Designing a minibinder against Ureaplasma NusB

The surface this binder covers on NusB, a transcription antitermination protein, is made of several helices and their neighboring loops, and it mixes aromatic and aliphatic side chains with charged ones. All structures and binding outcomes here come from computation, and none has been measured.

The target sequence: MKQVLSQRQKRIKLFQFIYSYIMYKVDHQRALDRAVEMFSEGLDWLPAAEYYLENQKTLVTEIQPYLKDGWIWERLPYAEQALMLAILSESKTLKTPKSIIINEAVEIIKDFCDLKSYKYINSVLDAILK

The 92-residue starting binder: QDELWKEVEKLKKEIYKIFKEYKKVFPLDEDSDIYKLFIENIKHVLGFDPDDDDDDPPPYYYSDDPKELVKKLKKQKPLLLDALDFALEQQR

Predicted starting complex, target first:
Amino acid sequence: MKQVLSQRQKRIKLFQFIYSYIMYKVDHQRALDRAVEMFSEGLDWLPAAEYYLENQKTLVTEIQPYLKDGWIWERLPYAEQALMLAILSESKTLKTPKSIIINEAVEIIKDFCDLKSYKYINSVLDAILK
Amino acid sequence: QDELWKEVEKLKKEIYKIFKEYKKVFPLDEDSDIYKLFIENIKHVLGFDPDDDDDDPPPYYYSDDPKELVKKLKKQKPLLLDALDFALEQQR
């Protein structure tokens, strides 16, 4: 019996997609093929994955000013990178309200990120989300 | 409490095995700067070095509470498995 995926489950899929891409980069077409497969039961979220693939450098440029002084994006833990990119991509494509998206990001931080980074990550997200 | 620490060690061993499988498909030279950066990122996420059997305490522990460590490591395991599965599909 097929289950309907929640927005939280699809958000976690986007996070996982970006995390895997950061860890093992493939060419654009292979990444697109994987996104189509991963989001086959969550097609409303496929545009967020596509947006990330097409705009990853721009997204990093938008985040960079809100990192701590002297911090280099590439030195951030991959899970923190994937979280910020997933959240910003969702915001750009799905228009999830900011209060909802920040609350949902907290749950991903608890599971996948260093909890000591909680205030820092939330500060960056609050600054980059509209 | 000792049972929770045993569960932490079991989960760390399982993640270590996943990481070793992932290394088989990762093309980077272990002496390269890119590989070293990758390992630093994994250590930061896991809270331990999956490539090192050194007795020294790991520098990236994120909790002294074994209940929280078990919860977090159970989430980390499928994340690494998904990444490995993707990499293996690209080899086919």
């Amino acid at each position: 019996m097929k289950q309907v995926l929640s927005q939280r489950q699809k958000r976690i899929k986007l996070f996982q997609f970006i995390y895997s891409y950061i860890m093992y980069k493939v060419d654009h077409q292979r990444a697109l093929d994987r996104a189509v497969e991963m989001f086959s039961e969550g097609l409303d979220w496929l545009p967020a994955a596509e947006y990330y693939l097409e705009n990853q450098k721009t997204l990093v440029t938008e985040i960079q000013p809100y990192l701590k002084d002297g911090w280099i994006w590439e030195r951030l833990p991959y899970a923190e990178q994937a979280l910020m990119l997933a959240i910003l991509s969702e915001s750009k494509t799905l228009k999830t309200p900011k209060s909802i998206i920040i609350n949902e990001a907290v749950e991903i931080i608890k599971d996948f990120c260093d909890l000591k980074s909680y205030k820092y990550i939330n500060s960056v997200l609050d600054a980059i989300l509209k | 409490q000792d049972e929770l620490w045993k569960e932490v060690e079991k989960l760390k061993k399982e993640i270590y095995k996943i990481f070793k499988e992932y290394k088989k498909v990762f093309p980077l030279d272990e002496d390269s700067d890119i590989y070293k950066l990758f390992i630093e990122n994994i250590k930061h996420v896991l809270g331990f070095d999956p490539d090192d059997d050194d007795d020294d305490p790991p520098p990236y522990y994120y909790s002294d509470d074994p209940k929280e460590l078990v919860k977090k490591l159970k989430k980390q395991k499928p994340l690494l498995l998904d990444a490995l599965d993707f990499a293996l599909e690209q080899q086919r």

Each mutant is built on the current lead, initially the starting binder, and compared with it.

What happens with F to D at position 86 and A to L at position 87, both in the binder's third helix? Result: predicted affinity falls, and no reliable pose emerges. In the lead, F86 lies against target V26 and R34, and A87 against target Y24. Losing a ring and adding bulk next door could each disturb this packing.

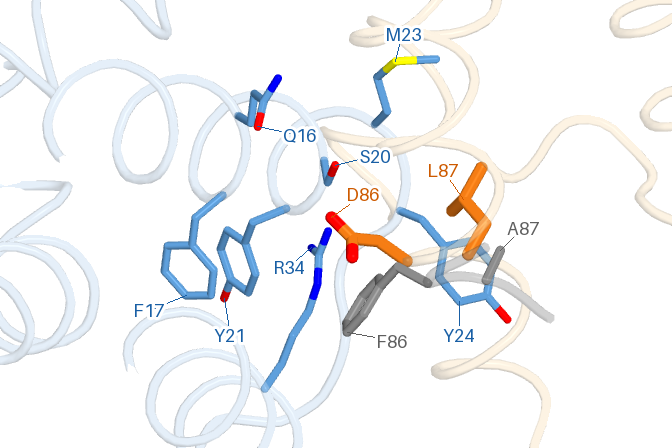
F to D at position 86 and A to L at position 87, overlaid on the earlier pose near target M23, Y24 and R34, with old side chains gray, new ones orange and target residues blue. The close-ups each come from a single predicted structure, whose polar contacts are dashed; the text follows the consensus of the predictions, so the two can differ.

Does Y to F at position 22, in the first helix, make a difference? Result: predicted affinity is about the same, and the lead stays. Removing the hydroxyl costs a hydrogen bond to the backbone of target M23, but the ring still packs there. New contacts elsewhere, including a salt bridge from binder D85 to target R34, may compensate.

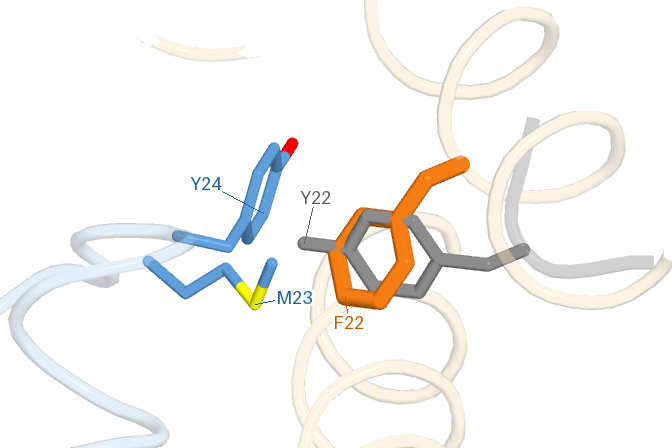
Y to F at position 22, with target M23 and Y24.

How about K to Y at position 75 with F to L at position 86, both in the third helix? Result: the mutant ranks worse, and its placement is uncertain. K75 lies against target D111 and F112 and forms a salt bridge with D111, which tyrosine cannot do. Leucine offers target V26 and R34 less surface than phenylalanine. Either substitution could be responsible.

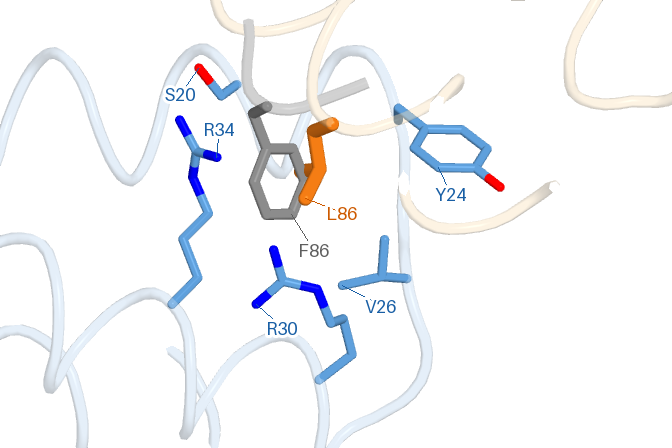
F to L at position 86, with target Y24, V26 and R34.

What follows from Y to R at position 62, in a loop, and Q to E at position 91, near the binder's end? Result: the modelled interaction is essentially unchanged, and neither is kept. Y62 only grazes target D114, and arginine finds no lasting partner. Glutamate preserves glutamine's hydrogen bond to target Y24, plausibly because both can accept one.

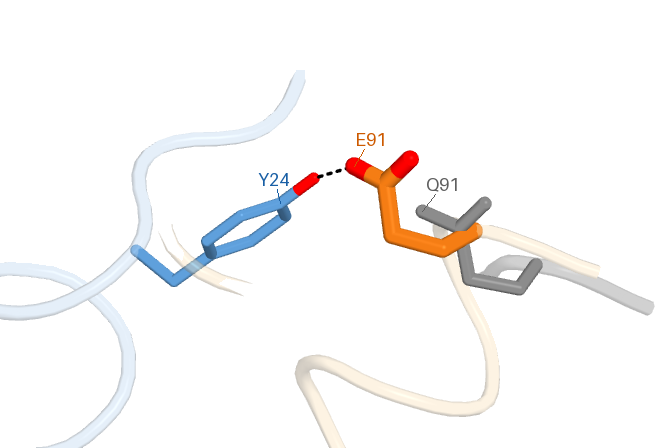
Q to E at position 91, with target Y24.

What does A to Y at position 87 do? Result: predicted affinity decreases, with no dependable pose. Alanine's methyl group sits against target Y24, where a whole ring may not fit.

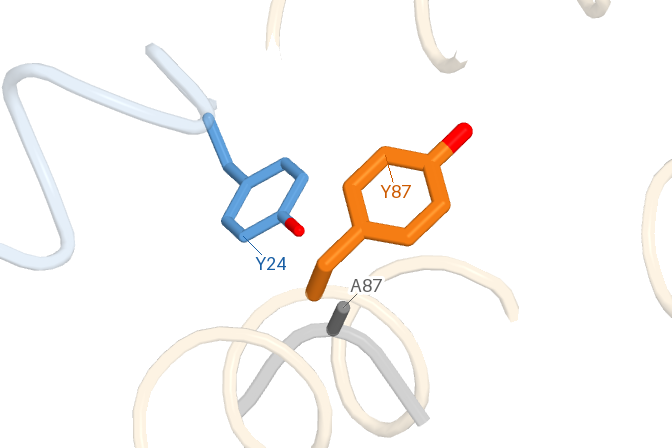
A to Y at position 87, with target Y24.

And A to L at position 87 on its own? Result: the modelled interaction gets weaker, again without a trustworthy pose. Both larger residues lose to alanine, suggesting little room beside target Y24. Since leucine alone causes a drop, the earlier decline cannot be pinned on aspartate at binder position 86.

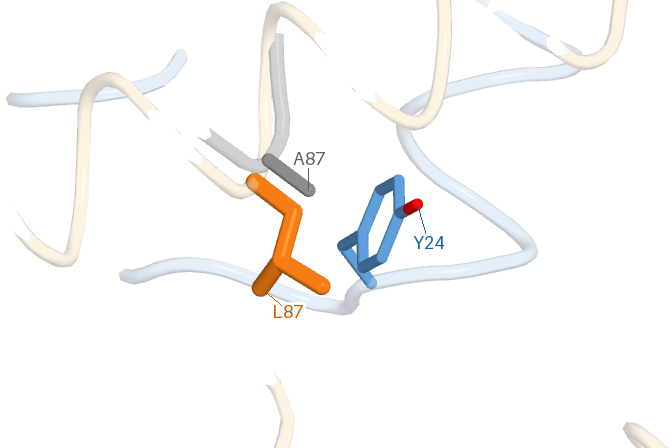
A to L at position 87, with target Y24.

What comes of H to Y at position 44, in the second helix, with K to G at position 75? Result: predicted affinity rises, and this mutant becomes the current lead. Tyrosine keeps histidine's packing on target P77, and its larger ring may suit proline's nonpolar face. Glycine gives up the salt bridge to target D111, so that bridge is dispensable here. Elsewhere, binder P27 meets target Y24 and the backbone of binder F38 hydrogen-bonds to target Y78, while binder K72 loses its bond to the target C113 backbone. Neither substitution can take the credit alone.

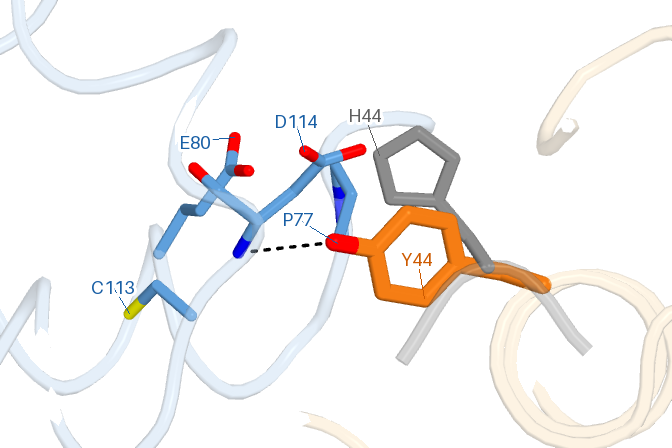
H to Y at position 44, with target P77, C113 and D114.

How does the new lead respond to Y to M at position 61, in a loop, and L to I at position 80, in the third helix? Result: it ranks worse, so both are dropped. Y61 rests on target D114, which methionine only brushes. Isoleucine still packs on target Y19, though its branching near the backbone suits a helix less well than leucine. Either could contribute.

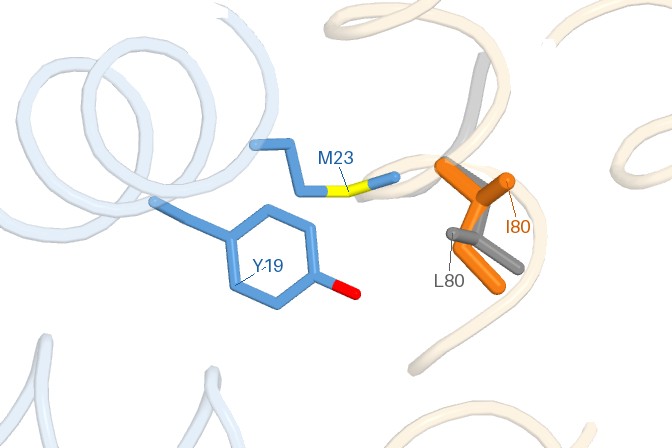
L to I at position 80, with target Y19 and M23.

What about Q to W at position 90, late in the third helix? Result: predicted affinity falls. Glutamine packs on target Y24 and V26 and hydrogen-bonds to target R30. Tryptophan lies against V26 and R30 but loses that bond and the Y24 contact, while binder L79 leaves target Q16. A slender polar side chain seems to fit this edge better.

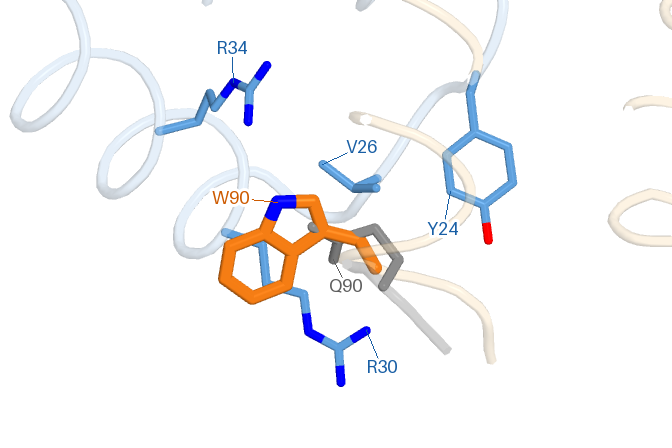
Q to W at position 90, with target Y24, V26 and R30.

Where do E to R at position 40 and N to Y at position 41, in the second helix, take us? Result: predicted affinity decreases sharply, and the binder cannot be placed with confidence. E40 forms a salt bridge with target R75, so arginine would bring like charges together. N41 packs on target Y78 and hydrogen-bonds to its backbone, an arrangement a bulky ring may not reproduce. Their effects cannot be separated.

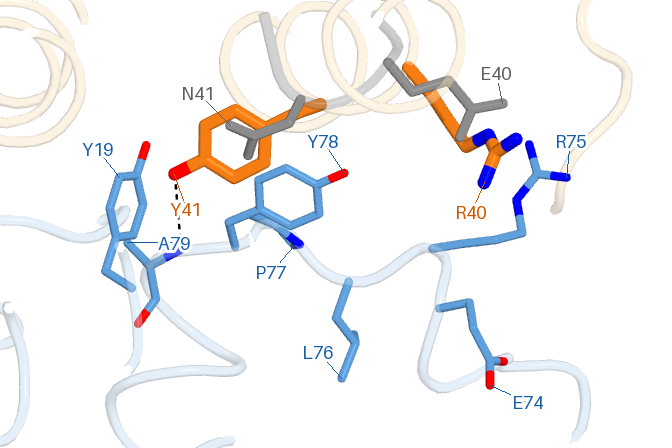
E to R at position 40 and N to Y at position 41, with target R75, P77 and Y78.

What is the effect of F to R at position 86? Result: the modelled interaction gets much weaker, leaving no convincing pose. The lead's ring packs on target Y24, V26 and R34. Arginine probably covers this patch poorly and may be repelled by R34. With no partner substitution involved, this ties the loss to position 86.

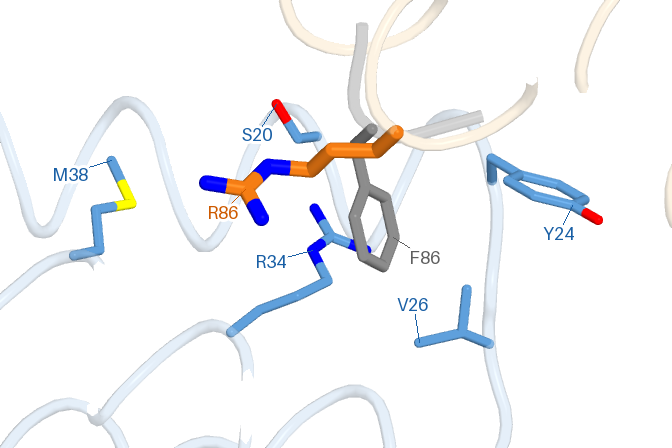
F to R at position 86, with target Y24, V26 and R34.

How does K to R at position 71, in the third helix, fare? Result: predicted affinity increases, and arginine is carried forward. Lysine hardly reaches target K110 and D111. Arginine packs on both, hydrogen-bonds to the K110 backbone and forms a salt bridge with D111. Its longer reach and broad charged tip likely help, even as binder E89 loses a salt bridge to target R34.

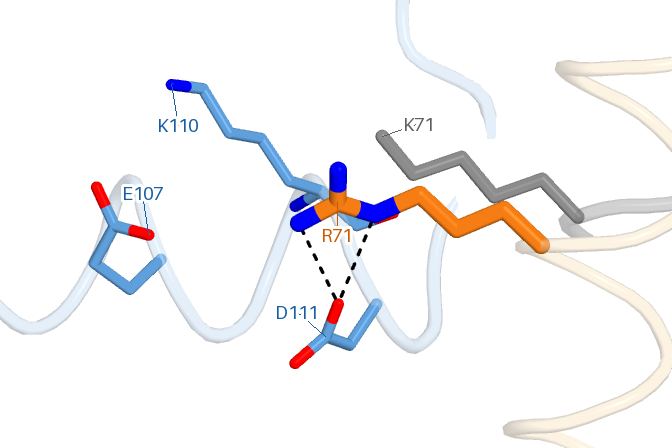
K to R at position 71, with target K110 and D111.

What do you expect from E to K at position 21, in the first helix? Result: the mutant ranks far worse. Neither side chain has a steady contact with the target. Binder N41 loses a hydrogen bond to target Y19, but the contacts do not explain so large a drop.

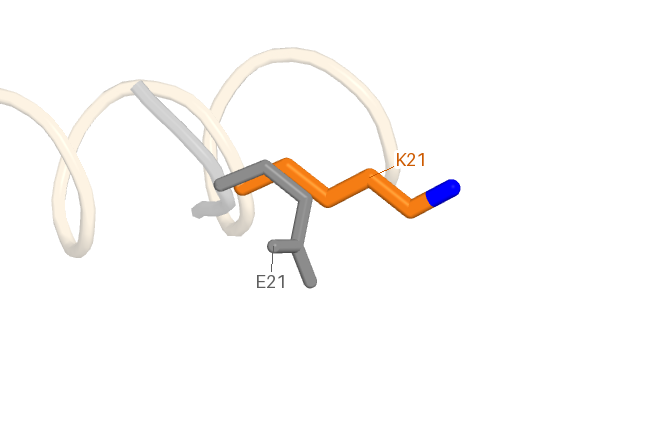
E to K at position 21, with no target residue near enough to draw.

What happens with L to W at position 79 and D to M at position 85, both in the third helix? Result: predicted affinity falls steeply, and the pose becomes unreliable. L79 nestles among target F15, Q16, Y19 and F112, while D85 has no lasting target contact in this lead. Crowding by tryptophan is plausible, though untested on its own.

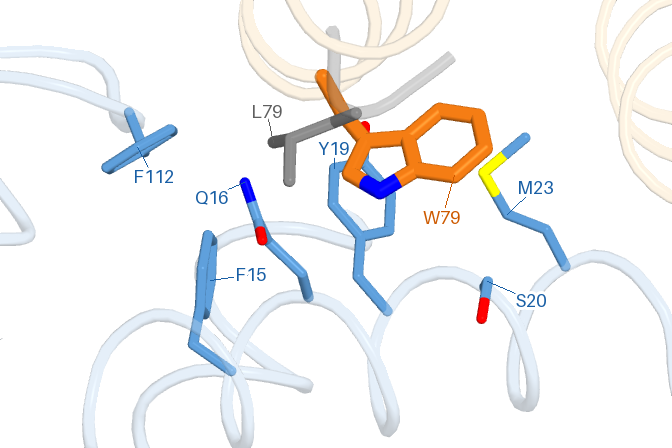
L to W at position 79, with target F15, Q16, Y19 and F112.

How about F to M at position 26, in a loop, with Q to L at position 90? Result: the modelled interaction gets weaker. Position 26 only skims the target with either residue. Leucine packs on target Y24, V26 and R30 but cannot hydrogen-bond to R30, and binder F86 loses touch with Y24. This echoes tryptophan at position 90, although methionine may share the blame.

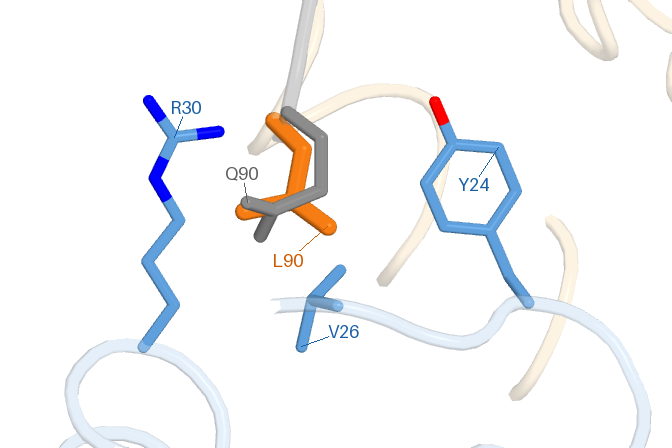
Q to L at position 90, with target Y24, V26 and R30.

Does N to Q at position 41 change anything? Result: predicted affinity holds about level, and asparagine stays. The longer amide keeps the packing and backbone hydrogen bond at target Y78, trades a bond to target Y19 for one to the target L76 backbone, and reaches target P77. Binder P59 gains contacts with target W71 and R75, while binder F38 loses its hold on target M23 and Y78. These exchanges seem to cancel.

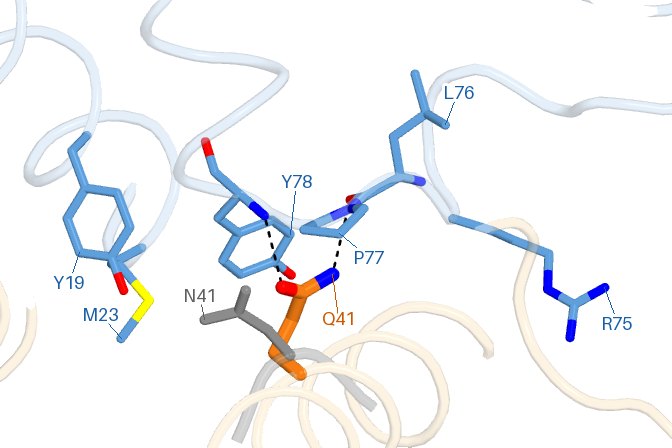
N to Q at position 41, with target Y19, L76, P77 and Y78.

What comes of I to R at position 42, in the second helix, and P to L at position 78, in the third? Result: predicted affinity rises, and both enter the current lead. Neither position steadily touches the target, before or after. Replacing proline may regularize the third helix, where A83 now packs on target Y19, F86 reaches target S20 and E89 regains its bridge to target R34. Arginine's share is unknown. Binder N41 loses its bond to target Y19 here too, so that bond appears optional.

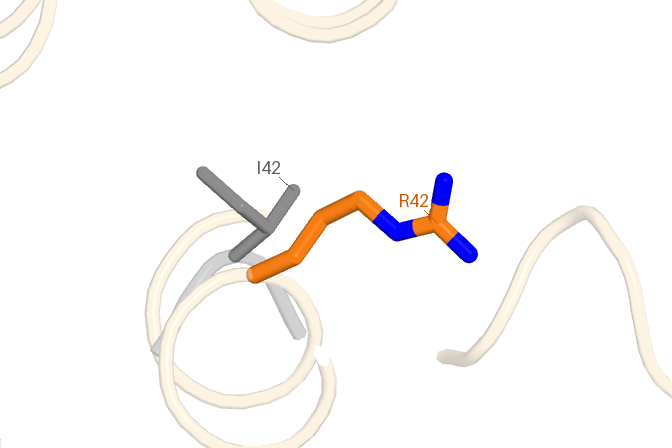
I to R at position 42, with no target residue close enough to show.

What follows from F to I at position 38, in the second helix, and Y to F at position 62? Result: the mutant ranks much worse. F38 packs on target M23 and bonds through its backbone to target Y78, whereas isoleucine makes no steady contact. The pose shifts, and binder Y22 loses its hydrogen bonds to the backbone of target M23 and Y24. Position 62 gives up only a glancing contact with target D114, making F38 the likelier, though unproven, cause.

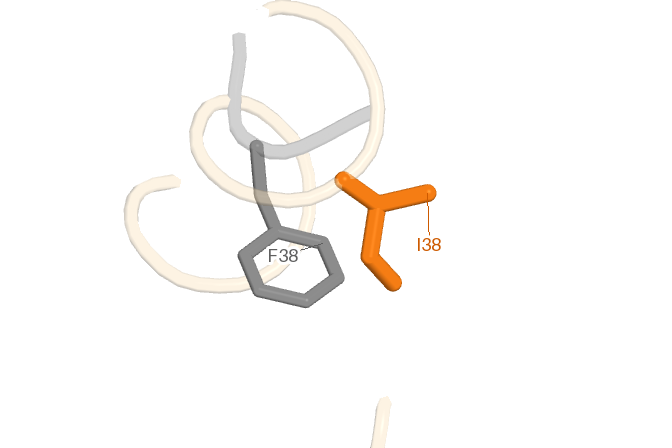
F to I at position 38, with the old binder overlaid on the new pose and no target residue in drawing range.

How does the lead take Y to F at position 22 with Y to E at position 61? Result: predicted affinity barely moves, and neither is adopted. Phenylalanine keeps the packing on target M23 and Y24 without the backbone hydrogen bonds, again suggesting that the hydroxyl is expendable. Glutamate only brushes target D114 and K116, so Y61's packing there also seems replaceable.

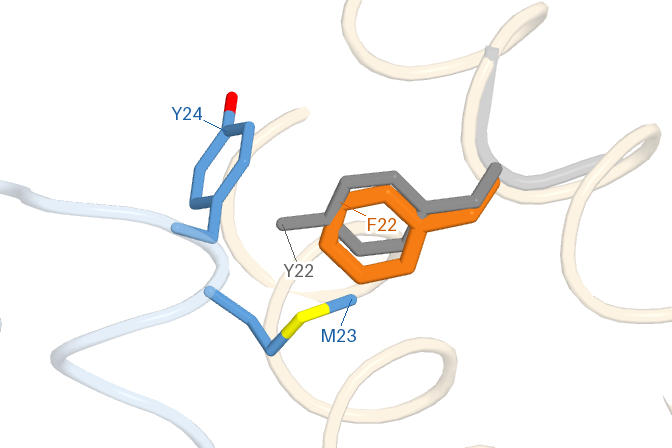
Y to F at position 22, with target M23 and Y24.

The best design overall carries I to R at position 42, H to Y at position 44, K to R at position 71, K to G at position 75 and P to L at position 78. Its predicted affinity is far above the start's, and its interface is modelled with confidence.

Its sequence: QDELWKEVEKLKKEIYKIFKEYKKVFPLDEDSDIYKLFIENRKYVLGFDPDDDDDDPPPYYYSDDPKELVRKLKGQKLLLLDALDFALEQQR

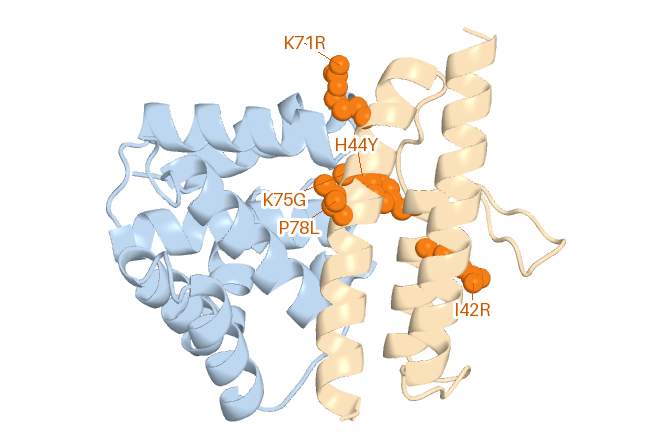
The final complex, with the target pale blue, the binder pale orange and side chains that differ from the start as orange spheres.

What does this target want from a binder? The predictions favor a third helix shaped closely to the surface, with leucine at 79 among target F15, Y19 and F112, phenylalanine at 86 across target Y24, V26 and R34, and a small residue at 87 against Y24. Glutamine is preferred at 90, although the final model lacks its bond to target R30. Arginine is favored at 71, though there it retains only its packing on target K110. Acidic binder residues 82, 85 and 89 pair with target R34.

Elsewhere, the predictions favor an aromatic ring at binder position 22 and, less certainly, at 38, both against target M23. An amide at 41 suits the target Y78 backbone, while glutamate at 40 facing target R75 and tyrosine at 44 on target P77 are supported only by paired substitutions. The predictions argue against bulk at 87, tryptophan at 90, arginine at 86 and lysine at 21, and more tentatively against tryptophan at 79 and a positive charge at 40.